Substitutions in a nanobody against the ribonuclease P protein

The target is the ribonuclease P protein component from Actinomycetes.

Target sequence: MLPASNRLRRSDDFRRAVRAGRRAGRRAVVVHLLPGAGTDDTVRSDPARVGFVVNKAVGNAVLRNRVHRRLRAVMAARLPDLPAGSMIVVRALPSAASASYDELVTDVDGALSRLSGIR

Starting nanobody, numbered sequentially along the chain: QVQLQESGGGLVQAGGSLRLSCAVSGITGNIGIAYWYRQAPGKQRELVAIIFSSGYTNYADSAKGRFTISRDNTKNTVYLQMDNLKPEDTAVYYCNANFKGRSYWGQGTQVTVSS

A model of the two together, with the target as the first chain:
């Protein structure tokens, strides 16, 4: 569902996005966004890359896998909205285990809206 | 060649309405996130409204309740309906849209609201 070219894989990249990126928190998720260098001045840059953090605070492996799969689907549908060259990390909070799919969508959209520059 | 062309600006009395359009040409497929910005003389360009490819919207405080952003993906066009216009809404309005990860700007359309 999420293409391989849009997957964030390196632990260093996760750390950079979390440490240096802008952050927006919602009930079920926190989204970090680190823009790519020179995105508004360059003709081309690499595709946006998305990573997920679903740790043991969310629940057992079955719950974590379900939450991860759902968040991957939510973000795959939003790839057209993401800036080229950016790195995005979506962290599931414990409430993500009990959130409906629509609640996850609402939270992700709200976080992305905050990160797009509206106060 | 991706091009954004705004239209629908003009002169209107306070309390009136205008509908801006931003037609995107030169693409195959759908635009991603789109924005309306405005810039008044002597001021910095400010973000007015956002619409995501999903249809999710958000607005600057100055626009909430009066402006509505929308999109028509079959026409690759983004709209800004502006109601209850005030003199402080006078500005050049710019659309900005993302296509395949790159951001594109229109040339702007003048909106003038007389008291």
């Amino acid at each position: 569902m999420l293409p391989a070219s849009n997957r964030l894989r390196r632990s260093d990249d996760f750390r950079r996005a979390v440490r240096a990126g802008r952050r927006a928190g919602r009930r079920a998720v926190v989204v970090h966004l680190l823009p790519g260098a020179g995105t508004d001045d360059t003709v081309r840059s690499d595709p946006a890359r998305v990573g997920f953090v679903v740790n043991k605070a969310v629940g057992n492996a079955v719950l974590r896998n379900r939450v991860h799969r759902r968040l991957r689907a939510v973000m795959a549908a939003r790839l057209p909205d993401l800036p080229a060259g950016s790195m995005i990390v979506v962290r599931a909070l414990p409430s993500a285990a009990s959130a409906s799919y629509d609640e996850l969508v609402t939270d992700v959209d709200g976080a992305l809206s905050r990160l797009s520059g509206i106060r | 060649q991706v091009q954004l062309q705004e239209s629908g600006g003009g002169l209107v009395q306070a309390g009136g309405s205008l509908r801006l359009s931003c037609a995107v040409s030169g693409i195959t497929g759908n635009i991603g996130i789109a924005y309306w910005y405005r810039q008044a003389p002597g001021k910095q360009r400010e973000l007015v409204a956002i619409i995501f490819s999903s249809g999710y919207t958000n607005y600057a405080d100055s626009a909430k309740g009066r402006f509505t952003i929308s999109r028509d993906n079959t026409k690759n066009t983004v709209y800004l309906q502006m109601d209850n216009l005030k003199p402080e809404d006078t500005a050049v309005y710019y659309c900005n849209a993302n296509f395949k990860g790159r951001s594109y700007w229109g040339q702007g359309t003048q909106v003038t609201v007389s008291s």

All structures and binding effects described here are computational predictions, and none has been measured.

The first mutant carries I33A in the nanobody's CDR1 loop, where Ile33 rests against target Asp81 and hydrogen-bonds to it through the backbone. The predicted effect is strongly positive, and this becomes the working design. Ala33 keeps both interactions, binder Ile50 shifts from target Ser116 to Ser113, and binder Asp61 gains a backbone hydrogen bond with target Arg119. A smaller side chain probably lets the surfaces settle together better.

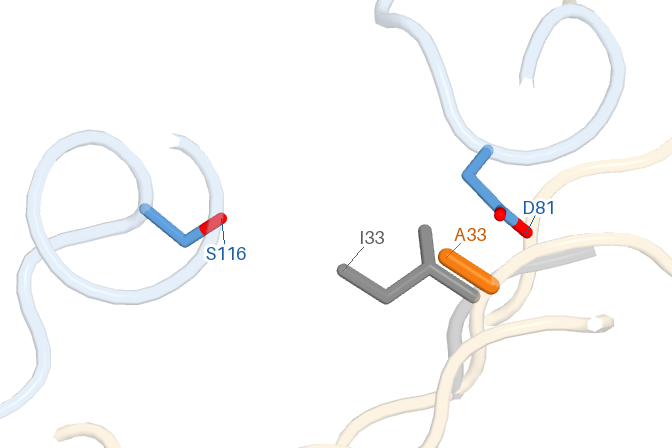
I33A beside target Asp81 and Ser116, with the old side chain gray, the new one orange and target residues blue. Dashes in these pictures mark polar contacts in a single prediction; the text goes by what most predictions agree on, which may be fewer bonds.

Y35H replaces a CDR1 tyrosine that only grazes target Asp81 and Ser116. Its predicted effect is strongly negative, so Tyr35 stays. His35 makes no stable target contact, while binder Leu47 loses target Gly117 and binder Ile50 loses target Ser113. The larger ring may support neighboring residues at the interface.

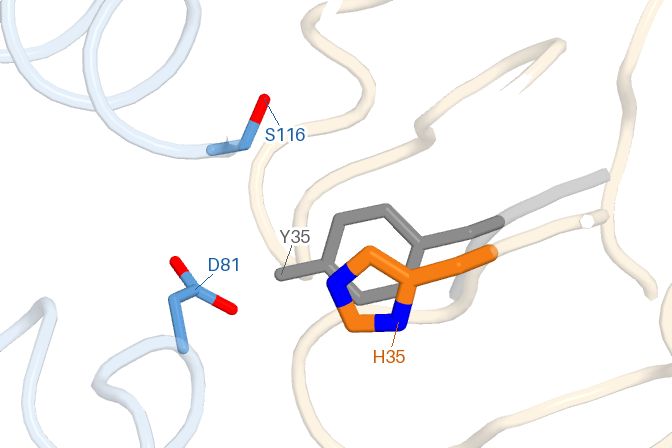
Y35H with target Asp81 and Ser116.

Two CDR2 substitutions come together in Y56F and N58D. Tyr56 lies against Asp109 and Ser113 on a target helix, and Asn58 hydrogen-bonds to that serine. The pair has a positive predicted effect and enters the working design. Phe56 keeps the ring's contacts. Asp58 retains the hydrogen bond, packs against target Ser113 and Ile118, and forms a salt bridge with target Arg119, which now bonds to the binder backbone at Tyr59 instead of Asp61. The new charge may help, but this mutant cannot separate the two substitutions.

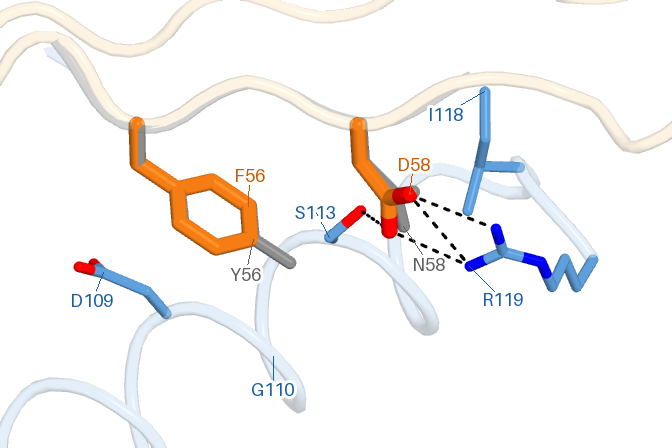
Y56F and N58D with target Asp109, Ser113, Ile118 and Arg119.

In CDR2, F52I replaces a ring that spans target Asp81, Asp109, Leu112 and Ser113. The prediction is strongly negative, and Phe52 is retained. Ile52 reaches only the two aspartates, and binder Asp58 loses its salt bridge. Hydrophobicity alone seems insufficient here without the ring's breadth.

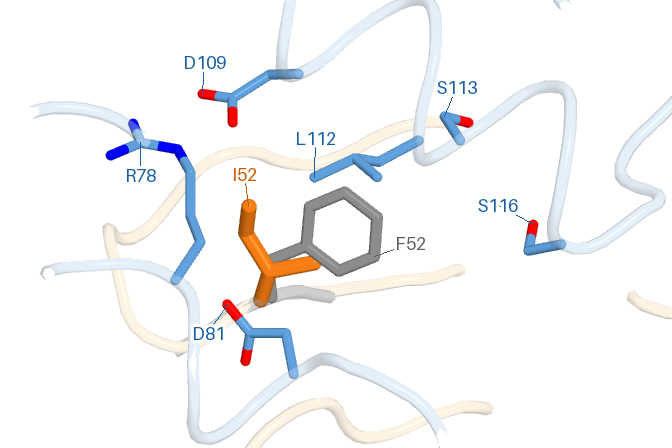
F52I among target Asp81, Asp109, Leu112 and Ser113.

N98I alters CDR3, where Asn98 currently hydrogen-bonds to the backbone of target Asp81. The predicted effect is positive, so the working design takes Ile98. The new residue only brushes target Pro80, Asp81 and Leu82. Target Arg119 returns to binder Asp61, giving up its bonds with Asp58 and Tyr59 and moving away from the like-charged binder Lys64. These mixed changes do not clearly explain the gain, though a nonpolar side chain may be easier to shield from water here.

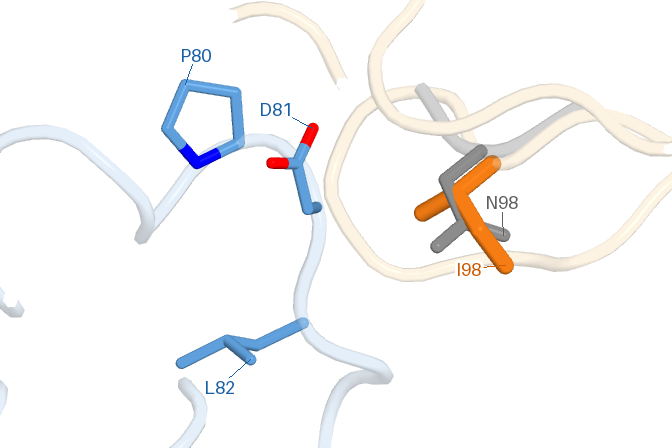
N98I near target Pro80, Asp81 and Leu82.

G101W puts tryptophan in place of a CDR3 glycine whose backbone hydrogen-bonds to that of target Ala84. The effect is predicted to be negative, and the substitution is dropped. Trp101 preserves the bond and adds packing against target Pro47 and Ala84, so the contacts do not account for the loss. The loop may need a backbone shape that glycine adopts more easily.

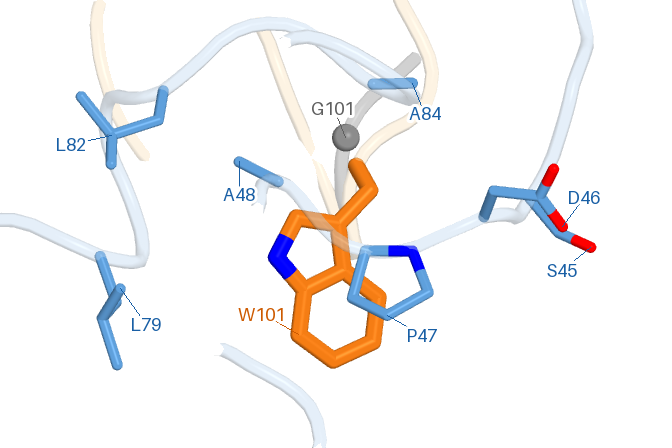
G101W with target Pro47, Leu82 and Ala84.

F56Y restores the hydroxyl to the CDR2 ring lying against target Asp109 and Ser113. The predicted effect is neutral, and Phe56 remains. Tyrosine touches the same residues, so the hydroxyl seems unimportant. This suggests that N58D supplied the earlier pair's gain, although position 98 has changed since then.

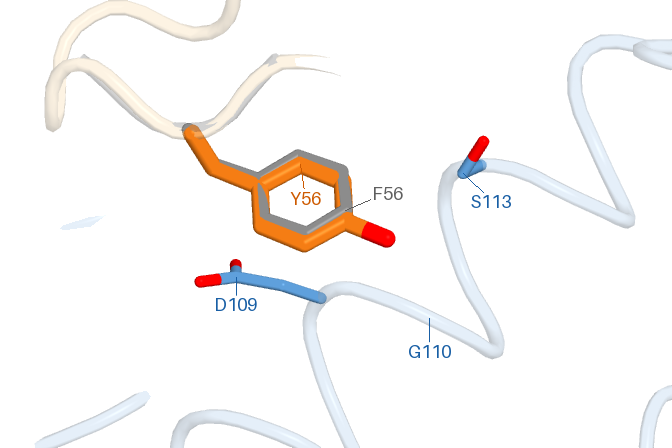
F56Y beside target Asp109, Gly110 and Ser113.

With G101K, a flexible, charged side chain replaces the glycine bonded to target Ala84. This has a negative predicted effect and is not kept. Lys101 holds the backbone bond and touches target Pro47 and Ala84, while binder Asp58 loses target Ile118. Similar results from two very different side chains strengthen the inference that glycine itself suits this loop.

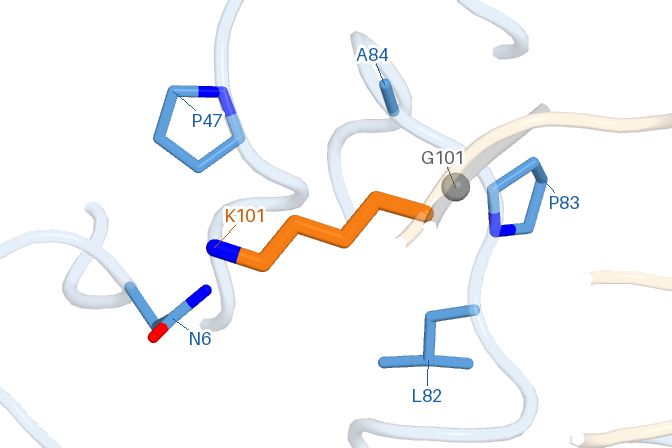
G101K near target Pro47, Pro83 and Ala84.

A33I returns isoleucine to CDR1, where Ala33 touches target Asp81 and bonds to it through the backbone. The predicted effect is negative, so Ala33 stays. Ile33 keeps those interactions and binder Asp58 regains its salt bridge, but binder Leu47 and Ile50 lose packing along target Ser113, Ser116 and Gly117. As in the first mutant, bulk here appears to affect the fit elsewhere.

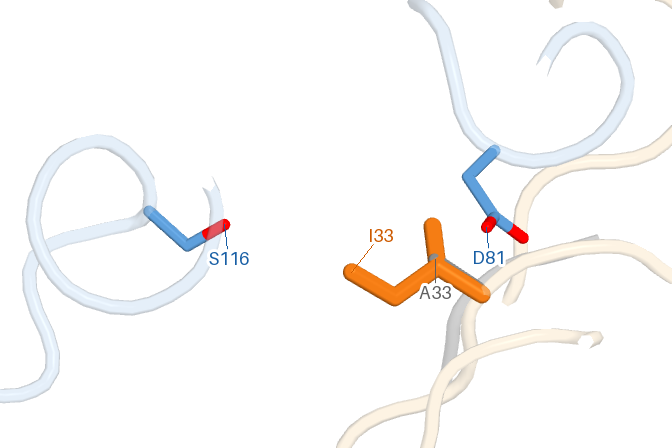
A33I with target Asp81 and Ser116.

Next door, G32Y adds a ring where binder Gly32 lightly touches target Pro80 and Asp81. A strongly negative predicted effect leaves the working design unchanged. The mutant cannot be placed reliably on the target, so its contacts are unknown. Tyrosine may crowd the site or distort CDR1.

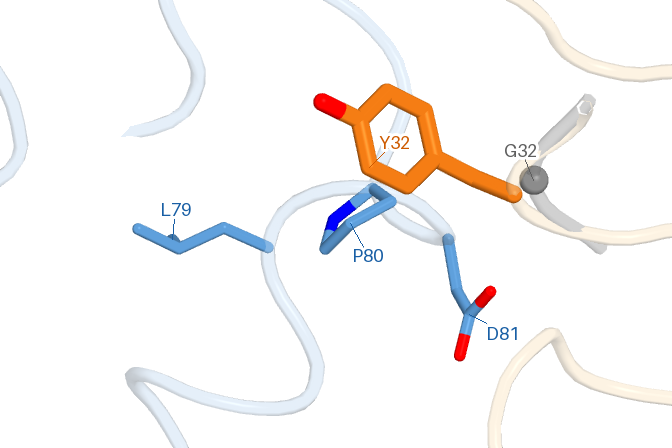
G32Y laid onto the working design's pose, near target Leu79, Pro80 and Asp81.

F52D puts a carboxylate where the binder's ring meets target Asp81, Asp109, Leu112 and Ser113. The predicted effect is strongly negative, and Phe52 stays. No dependable arrangement of the complex emerges. Like isoleucine, aspartate lacks the broad ring, and its charge would probably also repel the two target aspartates.

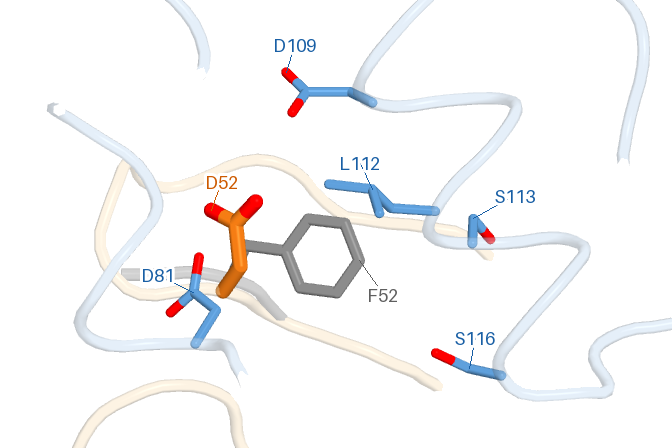
F52D laid onto the working design's pose, among target Asp81, Asp109, Leu112 and Ser113.

I98V shortens the CDR3 side chain that skims target Pro80, Asp81 and Leu82. The prediction is essentially unchanged, and Ile98 is retained. Valine makes the same faint contacts, though binder Asp58 loses target Ile118. Either branched nonpolar residue appears to suit this position.

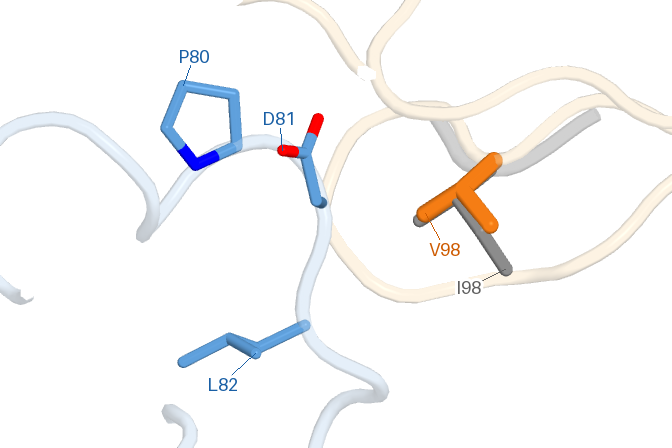
I98V with target Pro80, Asp81 and Leu82.

F56I exchanges the binder ring against target Asp109 and Ser113 for a branched side chain. Its predicted effect is strongly negative, so it is discarded. Ile56 hardly reaches Asp109 and misses Ser113, and binder Phe52 also loses Asp109. Since phenylalanine and tyrosine perform alike, a flat aromatic face is probably what fits this helix.

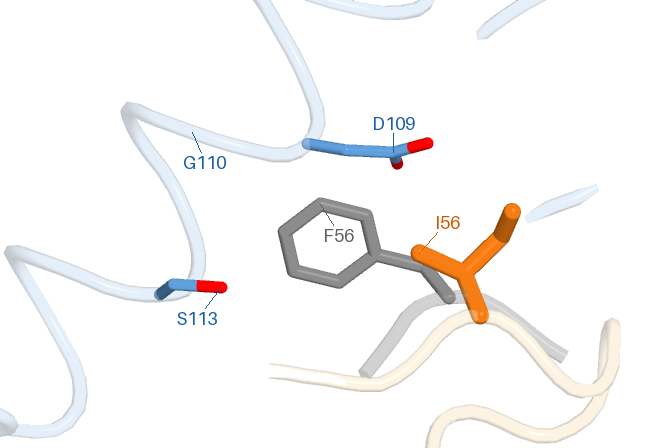
F56I beside target Asp109, Gly110 and Ser113.

The next mutant combines S53L and G101R. In CDR2, Ser53 hydrogen-bonds to target Asp81 through both backbone and side chain, while Gly101 in CDR3 bonds to target Ala84. Together they have a negative predicted effect, and neither is kept. Both backbone bonds survive, but Leu53 trades the side-chain bond for contact with target Pro80, and Arg101 meets target Pro47 and Ala84. Binder Phe52 and Asp58 also lose some packing. Removing the hydroxyl, replacing the glycine or both could be responsible.

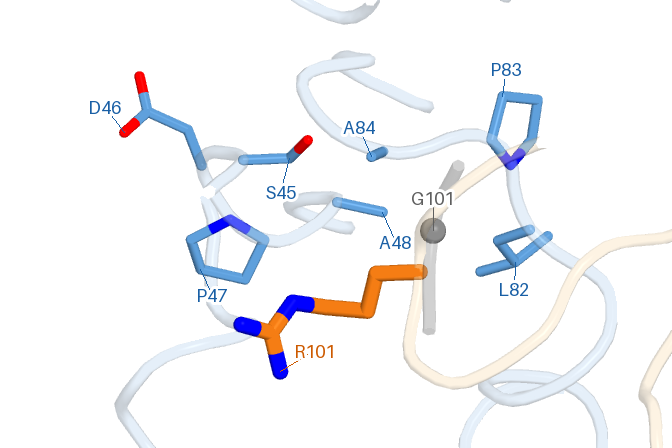
G101R near target Pro47, Pro83 and Ala84.

R102Q changes a CDR3 arginine that has no persistent target contact in the working design. The predicted effect is neutral, and Arg102 stays. Gln102 gains a hydrogen bond to the backbone of target Arg44, while binder Asp58 loses target Ile118. A peripheral hydrogen bond may offer little over one made with water.

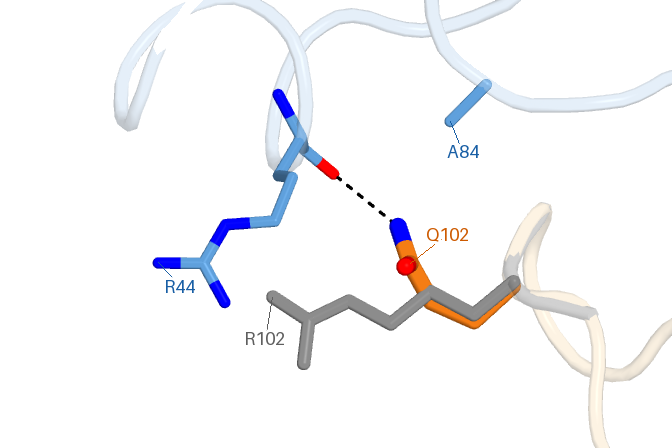
R102Q with target Arg44 and Ala84.

S54Y enlarges a CDR2 serine just within reach of target Arg78 and Asp109. It makes no appreciable predicted difference and is not adopted. Tyr54 lies against Arg78 and binder Ile98 gains target Pro83, but binder Phe52 loses target Asp109 and Ser113. The gains and losses may cancel.

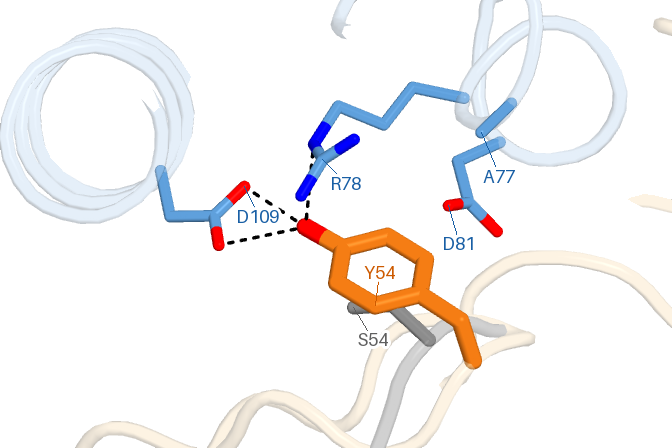
S54Y beside target Ala77, Arg78, Asp81 and Asp109.

A33K and Y59L are made together. Binder Ala33 sits against target Asp81, while Tyr59 in CDR2 only grazes target Ile118. The predicted effect is negative, and the working design takes neither. Lys33 keeps the Asp81 interactions and adds a hydrogen bond to target Ser116, and Leu59 brushes target Ile118 and Arg119. However, binder Leu47, Ile50 and Phe52 all lose some packing. This resembles the cost of bulk seen with Ile33, although Y59L may contribute.

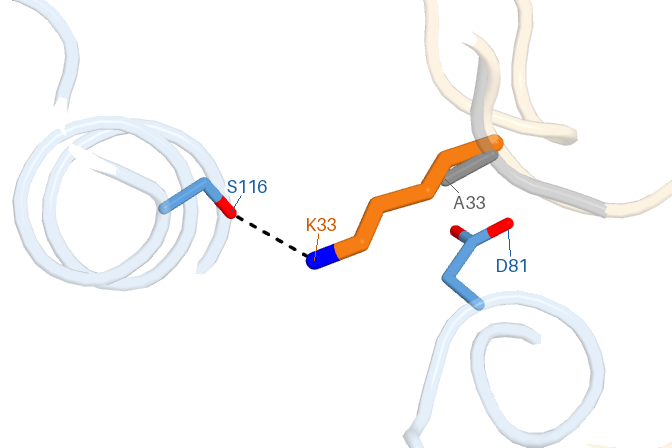
A33K with target Asp81 and Ser116.

D58L replaces the CDR2 aspartate that hydrogen-bonds to target Ser113 and touches both it and Ile118. The predicted effect is strongly negative, so Asp58 is kept. The mutant has no trustworthy placement on the target. Asparagine and aspartate can both bond to Ser113 through their side chains, and leucine's inability to do so is a plausible cause.

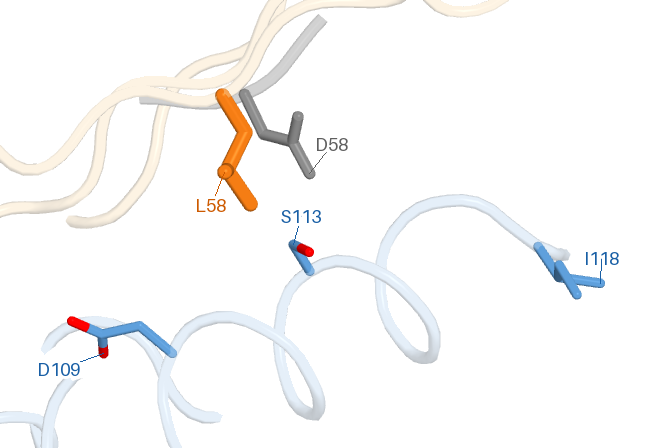
D58L laid onto the working design's pose, near target Asp109, Ser113 and Ile118.

The best design overall carries I33A, Y56F, N58D and N98I. Their combined predicted effect is strongly positive relative to the start, and the interface is modelled with confidence.

Final sequence: QVQLQESGGGLVQAGGSLRLSCAVSGITGNIGAAYWYRQAPGKQRELVAIIFSSGFTDYADSAKGRFTISRDNTKNTVYLQMDNLKPEDTAVYYCNAIFKGRSYWGQGTQVTVSS

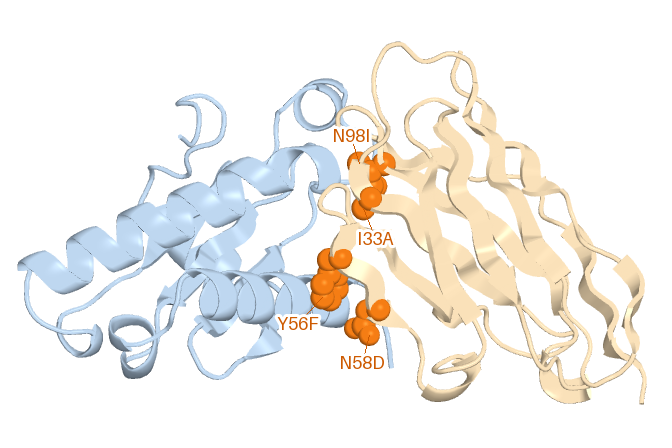
The final complex, with the target pale blue, the binder pale orange and side chains that differ from the start as orange spheres.

Against this target, the predictions favor a binder that holds Asp81 while covering the helix from Asp109 to Ser116 and the tail beyond it. Binder Ala33 and Ser53 hydrogen-bond to Asp81, with a small side chain preferred at 33. The helix calls for phenylalanine at binder position 52, phenylalanine or tyrosine at 56, and a hydrogen-bonding partner for target Ser113 at 58, apparently best supplied by aspartate. Binder Leu47, Ile50 and Asp61 engage the tail, though their own preferences are untested.

The predictions also favor keeping binder Tyr35, glycine at 32 and 101, and isoleucine or valine at 98, while 54 and 102 tolerate the substitutions tried. They argue against replacing the rings at 52 and 56 with nonaromatic side chains, putting leucine at 58, or enlarging the small residues at 32, 33 and 101, even where a larger one adds contacts.